# Side-chain preferences of a nanobody against a Roseivirga phosphoglycerate mutase

An arginine in a surface loop distinguishes this site on phosphoglycerate mutase from an unclassified Roseivirga, offering a binder a positive charge, a long aliphatic stem and backbone groups for hydrogen bonding. All structures and outcomes described here are computational predictions for the interface, not measurements.

Target sequence: MKRIALLLFISALAINVNAQTDVTTFILVRHAEKSKDDPRDPSLSEEGIKRAESLNKILMQADIAALYSTPYKRTKSTVQPIADAKGLEINIYDPRSADFLKDIMEKHKGKTVVISGHSNTTPLVANLLTGSDQFKQLSEDDYSKIYMVSVSEIGKGTATILTY

Starting nanobody: QVQLVESGGGLVQPGGSLRLSCAASRSNLIFPSMGWYRQAPGKERESVASHGYVGSTKYADSVKGRFTISRDNAKNTVYLQMNSLKPEDTAVYYCTTKDPVDGRLSWGQGTQVTVSS

Co-folded model of the target and the binder:
């Protein structure tokens, strides 16, 4: 009798856990502060390196399944401390493609991903996920925003903005 | 490379209507903005209307209340309904899209709109 009741309890708990995994969390950031070493593909400045390390500290307890970056030094370097700390590779994405968010959702449904982008593309991705036009291009000196978007269906997500 | 295909221009009498349309050659691209510019003879090119990805619209003061921009994201197509046309609306109308990464505008070849008796 006691072993049968335990099996039924475990089955009920498993059902509840599976229902809670349908929400995918997108953590969106602009690249950190850039240097002036290359006009086309600048690296992070000293301030930018410190910001990337701060982002890693903020996300240290998060269970990050994947990292995504555009193919620039500054966007990759912004998430590199997370990649190193968690043993993750940085995946490259194209923000011009209508398919990249669908591909991420298919691979990482119910999990948490970090996406590093630009002053214009980061708010665009937030708008695509929420189905809105509410998030504006960041000013050129604003590196401080974290967009946390909870998504069960692309275009119906809910966003919270943090400052770091 | 994105190509923009415009249609709907022509000759119309004052007070008439035209509907312009413009389709992007690739439907799998995201454009944060699609819109219309115009250039009258001897004048600089000016913005007429623009449409964000969802529902955000902007209009030049000279066309507000007469022109309506709309967008079909599934077809990557933007439309300009032009009502109550005036001779001063005579121009070449250019469709535009904005690249989400570098912000550069892509332009159509233009379609002539002529408002004359």
């Amino acid at each position: 009798m006691k072993r049968i009741a335990l099996l039924l309890f475990i089955s009920a708990l498993a059902i509840n856990v599976n229902a809670q995994t349908d929400v995918t969390t997108f953590i969106l950031v602009r690249h950190a502060e850039k240097s002036k070493d290359d006009p086309r593909d600048p690296s992070l400045s000293e301030e930018g390196i410190k910001r990337a390390e701060s982002l890693n500290k903020i996300l240290m307890q998060a269970d990050i399944a994947a990292l995504y970056s555009t193919p620039y030094k500054r966007t990759k370097s912004t998430v590199q401390p997370i990649a190193d700390a968690k043993g993750l590779e940085i995946n490259i994405y194209d923000p011009r493609s209508a398919d990249f968010l669908k591909d991420i959702m298919e691979k990482h449904k119910g999990k948490t991903v970090v996406i590093s982008g630009h002053s214009n593309t980061t708010p665009l991705v937030a708008n695509l996920l929420t189905g809105s036009d509410q998030f504006k291009q960041l000013s050129e000196d604003d590196y401080s925003k974290i967009y946390m978007v909870s998504v069960s269906e692309i275009g119906k997500g809910t966003a919270t903005i943090l400052t770091y | 490379q994105v190509q923009l295909v415009e249609s709907g221009g022509g000759l119309v009498q004052p007070g008439g209507s035209l509907r312009l349309s413009c389709a992007a050659s690739r439907s799998n691209l995201i454009f944060p903005s699609m819109g219309w510019y115009r250039q009258a003879p001897g004048k600089e090119r000016e913005s007429v209307a623009s449409h964000g990805y969802v529902g955000s619209t902007k209009y030049a003061d000279s066309v507000k209340g007469r022109f309506t921009i709309s967008r079909d994201n599934a077809k990557n197509t933007v439309y300009l309904q032009m009502n109550s046309l005036k001779p001063e609306d005579t121009a070449v109308y250019y469709c535009t899209t904005k690249d989400p990464v570098d912000g550069r505008l892509s332009w159509g070849q233009g379609t002539q709109v002529t408002v004359s008796s």

Residues are numbered sequentially along each chain, without an antibody scheme. The nanobody's CDR3 meets the arginine, target R96, while CDR1 pairs with the backbone of target R96 and A98, and CDR2 lies against target L128 and G131 to D133. Each candidate is made from, and compared with, the template, meaning the best design so far.

## 1. N28Y, G52S and G55S

Together, N28Y, G52S and G55S are computed to be strongly unfavorable. In the template, binder N28 and G55 form backbone hydrogen bonds with target A98 and D133 respectively, and binder G52 only grazes D133. The candidate has no reliable modelled pose, and no single substitution can be blamed. The template is unchanged.

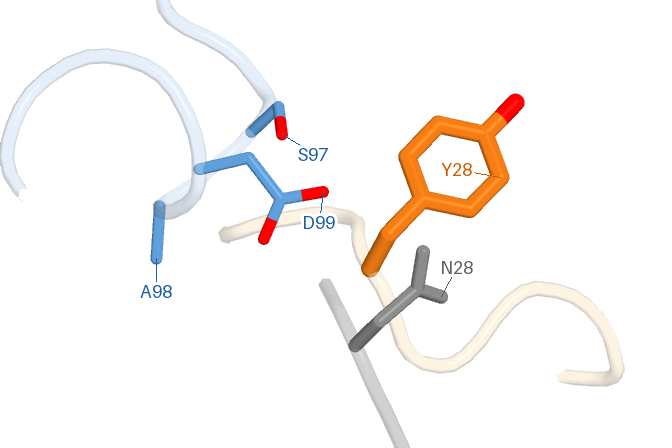
N28Y near target S97, A98 and D99, with the old side chain in gray, the new one in orange and target residues in blue. Only one of the repeated predictions is pictured each time, with dashes for its possible hydrogen bonds; some don't hold up in repeat predictions, and the text doesn't count them.

## 2. V54L

With V54L, predicted affinity is much lower. The valine rests against target G131, S132 and D133, and its backbone bonds to D133. The longer leucine may fit poorly in this version of CDR2, but the candidate cannot be placed well enough to tell. Valine stays.

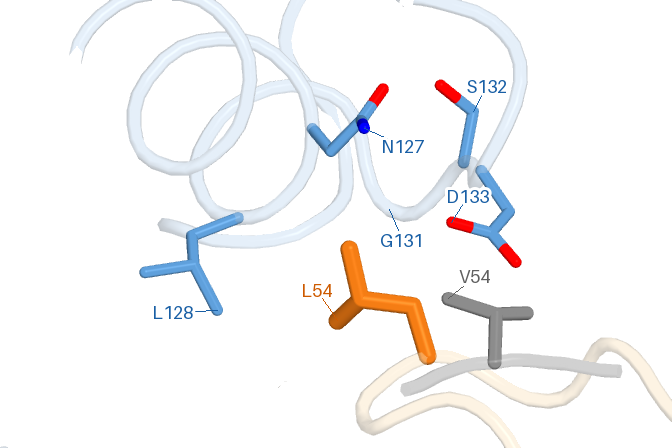
V54L beside target N127, L128 and G131 to D133.

## 3. V101L

V101L is predicted to stabilize the complex. Leucine keeps the valine's packing with target P95 and R96 and its backbone hydrogen bond to target N120, while also reaching target H118 and T121. Binder D102 gains a salt bridge to R96. The longer nonpolar side chain probably fills space that valine leaves open, and it enters the template.

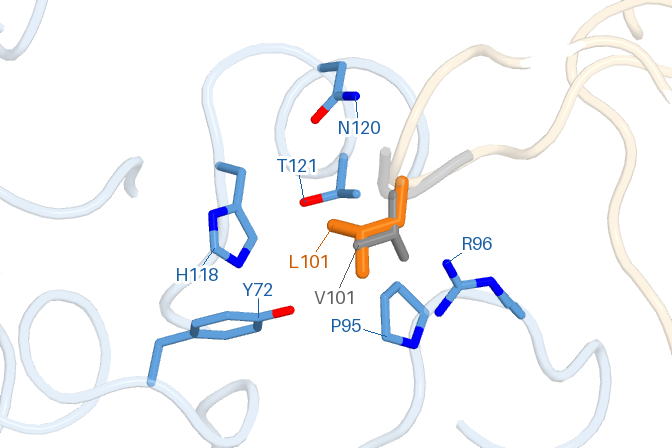
V101L among target Y72, P95, R96, H118, N120 and T121.

## 4. G52S

For G52S alone, predicted affinity is higher. The serine hydrogen-bonds to target D133, which glycine scarcely reaches, and binder L29 gains contact with target R96. These gains appear to outweigh the loss of backbone bonds from binder Y53 and V54 to D133, and of packing between binder I30 and target L124. S52 is carried forward.

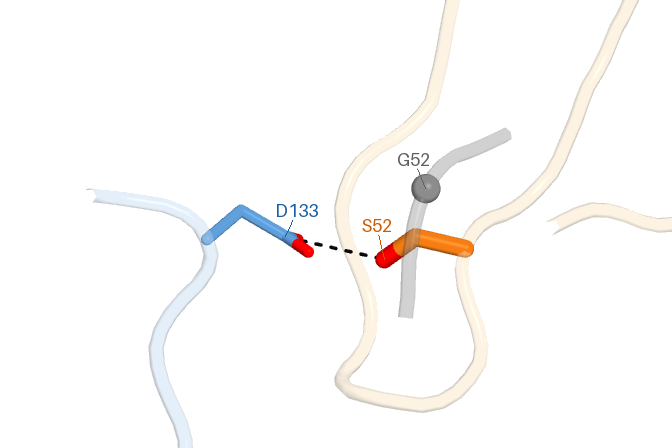
G52S next to target D133.

## 5. P100D

P100D is predicted to destabilize the complex severely. Proline lies against target R96 and forms a backbone hydrogen bond to target N120, whereas the aspartate candidate finds no dependable pose. Despite the nearby arginine, stripping water from a carboxylate may cost too much here. The template keeps proline.

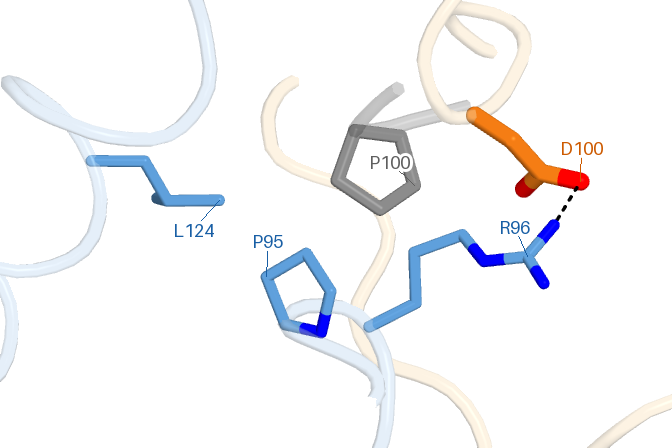
P100D near target P95, R96 and L124.

## 6. V54N

V54N is computed to be unfavorable. Asparagine hydrogen-bonds to the backbone of target N127 and S132, and binder S56 gains a backbone bond to target D133, but the valine's packing against target L128 and D133 disappears. Nonpolar contact seems to be worth more here than the added bonds, and the candidate is set aside.

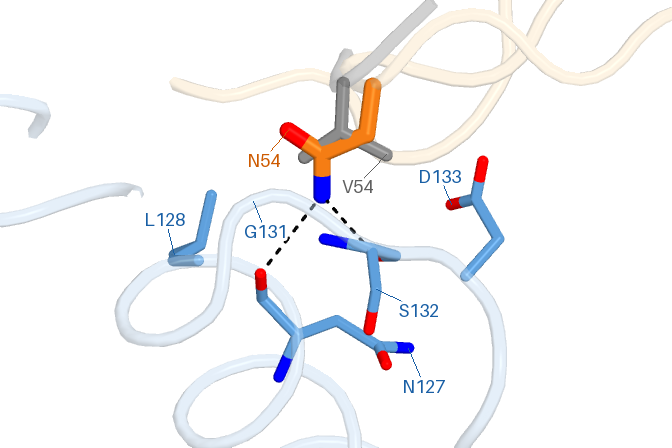
V54N with target N127, L128 and G131 to D133.

## 7. P100S

P100S leaves predicted affinity essentially unchanged. Serine exchanges the proline's packing against target R96 for a hydrogen bond to the backbone of target P95, and keeps the bond to target N120. Binder S56 also gains a backbone bond to target D133. The proline ring thus appears dispensable, although the template retains it.

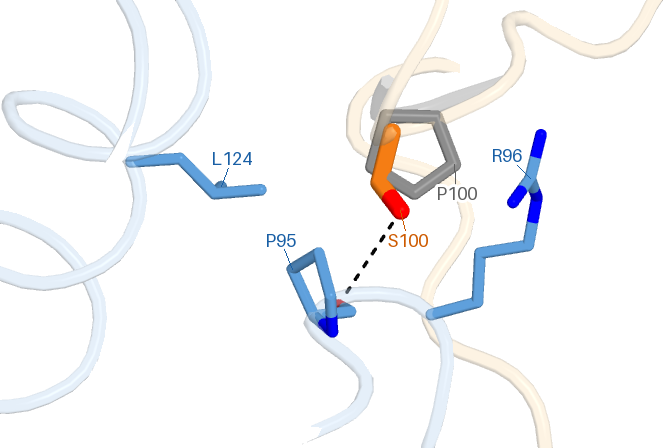
P100S beside target P95, R96 and L124.

## 8. P100I

Predicted affinity is far lower with P100I. Isoleucine preserves the proline's contacts and adds target P95, T121 and L124, while binder V54 loses touch with target G131. These contacts do not explain so large a penalty, though a β-branched side chain may strain the loop. The substitution is dropped.

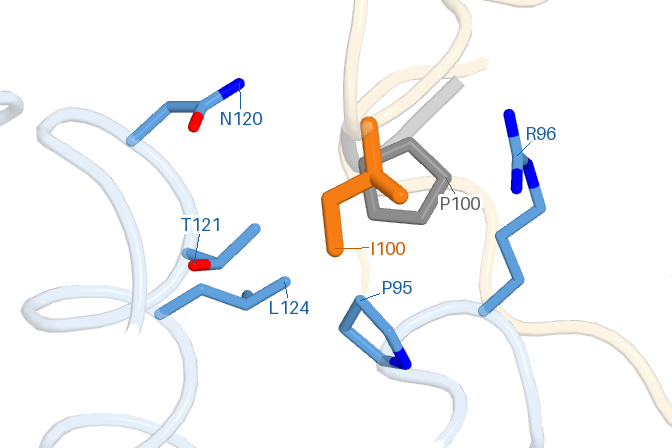
P100I among target P95, R96, N120, T121 and L124.

## 9. L101R

L101R is computed to be highly unfavorable. The template's leucine lies against target R96 and H118, with a backbone bond to target N120, but the arginine candidate cannot be positioned reliably. Repulsion from target R96 is a plausible cause, and leucine remains.

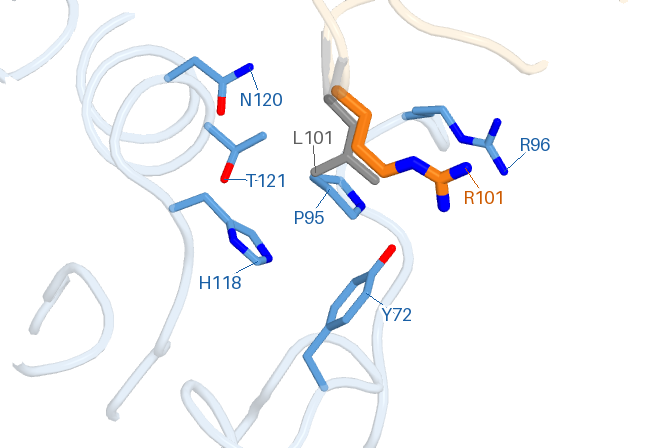
L101R near target Y72, R96, H118 and N120.

## 10. L29M and V54L

The pair L29M and V54L is predicted to stabilize the complex. Methionine contacts target R96 as its predecessor does, while binder L54 adds target N127 to the valine's contacts with L128 and G131 to D133. Both enter the template, and neither can take sole credit. The contrast with candidate 2 suggests that V54L depends on context, which now includes binder M29, S52 and L101.

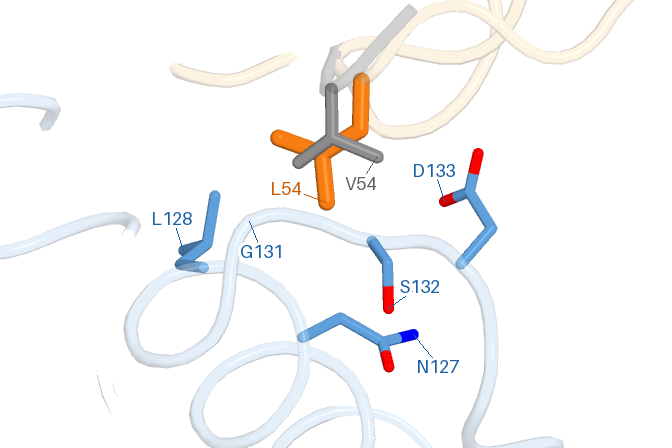
V54L alongside target N127, L128 and G131 to D133.

## 11. I30L

With I30L, predicted affinity is higher. Leucine retains the backbone pairing with target R96 and the packing against target A98 and L128, but gives up target S97. The contacts offer no clear reason for the gain. L30 is adopted.

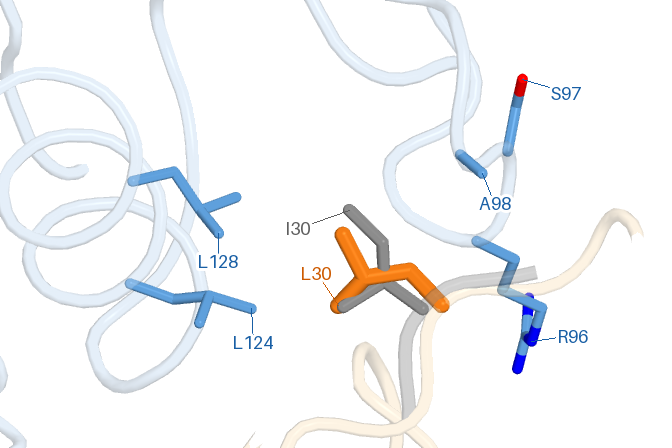
I30L among target R96, S97, A98, L124 and L128.

## 12. N28I

N28I is predicted to destabilize the complex greatly. The asparagine pairs with target A98 through its backbone, and no trustworthy pose emerges with isoleucine. Tyrosine here also belongs to an unfavorable candidate, so the loop may need a small polar residue to present its backbone. N28 stays.

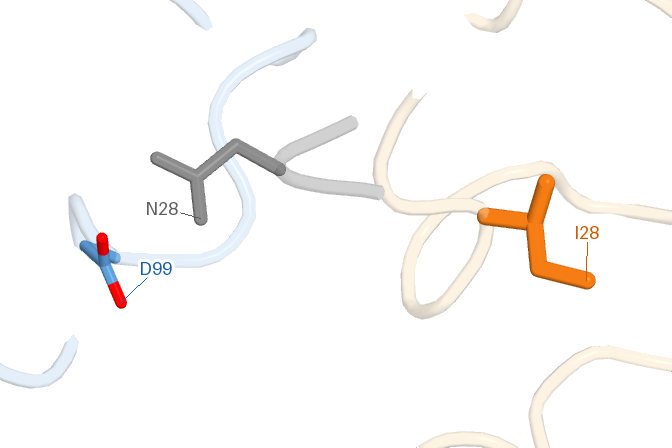
N28I laid onto the template's pose, near target D99.

## 13. M29A, P100A and R104T

The combination of M29A, P100A and R104T is computed to be favorable. Binder A29 only brushes target R96 and A98, where methionine rests against R96. Binder A100 contacts target P95 as well as R96, but lacks the proline's bond to target N120. Binder position 104 has no persistent contact before or after, and binder L101 loses target H118. Smaller side chains may relieve crowding around R96, though their separate effects are unknown. All three are carried forward.

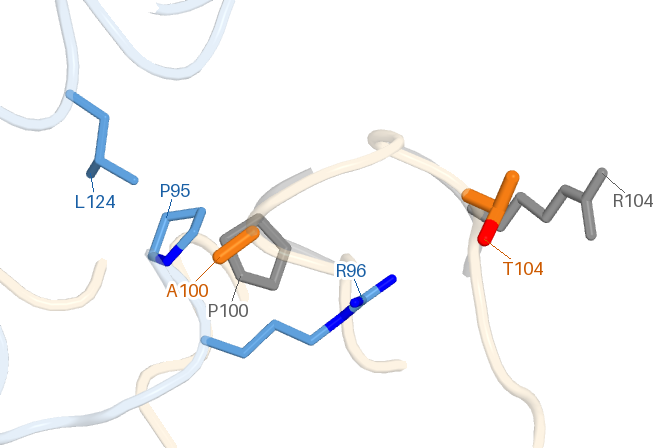
P100A and R104T, shown with target P95, R96 and L124.

## 14. L54K

Predicted affinity is much lower with L54K. Lysine touches target G131 and S132 but loses the leucine's contacts with target N127, L128 and D133. It forms no salt bridge with D133, although binder S56 gains a backbone bond there. As with asparagine, lost packing is the likely cost, and leucine is kept.

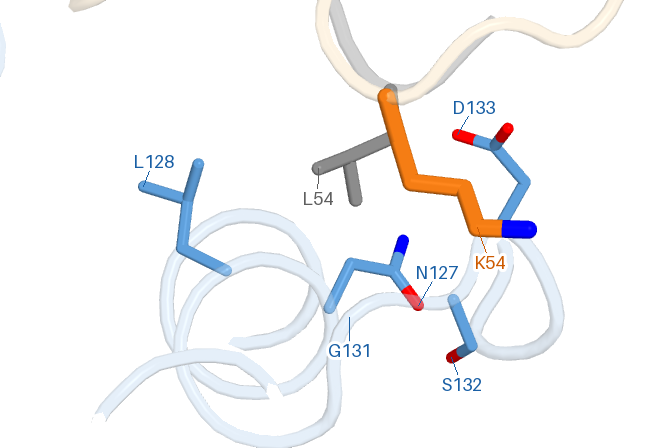
L54K beside target N127, L128 and G131 to D133.

## 15. A100I

A100I is predicted to destabilize the complex. Isoleucine adds packing with target T121 and L124 and a backbone bond to target N120. However, binder D99 loses its packing against target R96, binder D102 its salt bridge to R96, and binder L101 its contact with target Y72. The extra bulk appears to displace its CDR3 neighbors, and alanine remains.

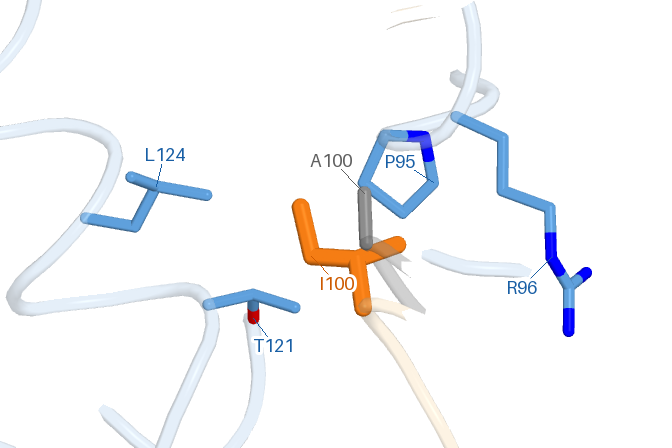
A100I among target P95, R96, T121 and L124.

## 16. L54S and G103I

L54S with G103I is computed to be strongly unfavorable. In the template, binder L54 covers target N127, L128 and G131 to D133, while binder G103 just reaches target N120. The candidate lacks a credible pose, perhaps through lost packing, lost glycine flexibility or both. Neither substitution is retained.

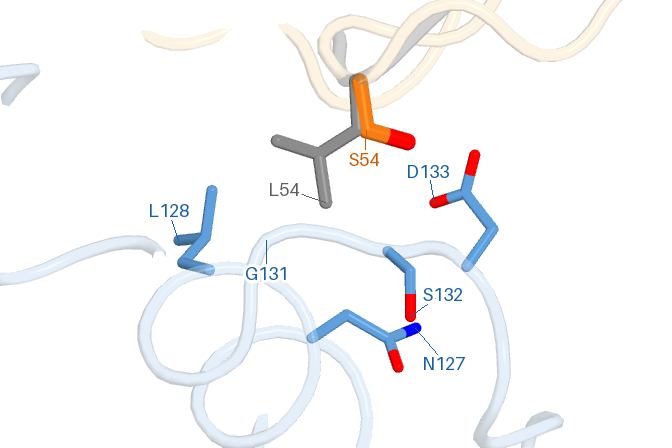
L54S laid onto the template's pose, beside target N127, L128 and G131 to D133.

## 17. A100Y

With A100Y, predicted affinity is far lower. Alanine fits against target P95 and R96, whereas the tyrosine candidate cannot be placed with confidence. The ring is probably too large, consistent with both isoleucine results here. The template stands.

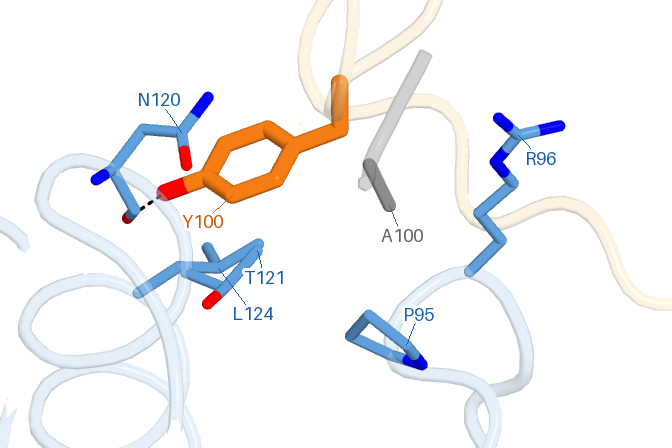
A100Y near target P95, R96, N120, T121 and L124.

## The final design and the preferences of the site

The best design overall is candidate 13: QVQLVESGGGLVQPGGSLRLSCAASRSNALFPSMGWYRQAPGKERESVASHSYLGSTKYADSVKGRFTISRDNAKNTVYLQMNSLKPEDTAVYYCTTKDALDGTLSWGQGTQVTVSS

It carries L29A, I30L, G52S, V54L, P100A, V101L and R104T. Its interface is modelled with confidence, and its predicted affinity is far higher than that of the starting nanobody.

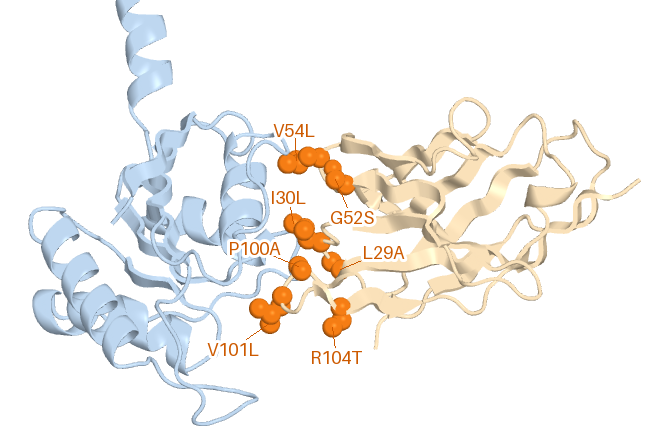
The final complex, with the target in pale blue, the binder in pale orange and side chains that differ from the start as orange spheres.

The predictions favor a binder that surrounds target R96, with salt bridges from binder D99 and D102 and nonpolar contact from A100 and L101. Binder position 100 suits a compact, uncharged residue such as alanine, proline or serine. Position 101 favors leucine, which in the final model also reaches target T70, Y72 and P95. In CDR1, leucine at 30 and asparagine at 28 pair with the backbone of target R96 and A98, and the asparagine also bonds to target D99. In CDR2, serines at 52 and 56 hydrogen-bond to target D133, while position 54 favors a nonpolar side chain against target L128, with leucine succeeding only in the later context.

The predictions disfavor bulk or negative charge at binder position 100, arginine at 101, polar or charged residues at 54, and large hydrophobic residues at 28. They also caution against enlarging a side chain merely to add contacts, since its neighbors may lose theirs.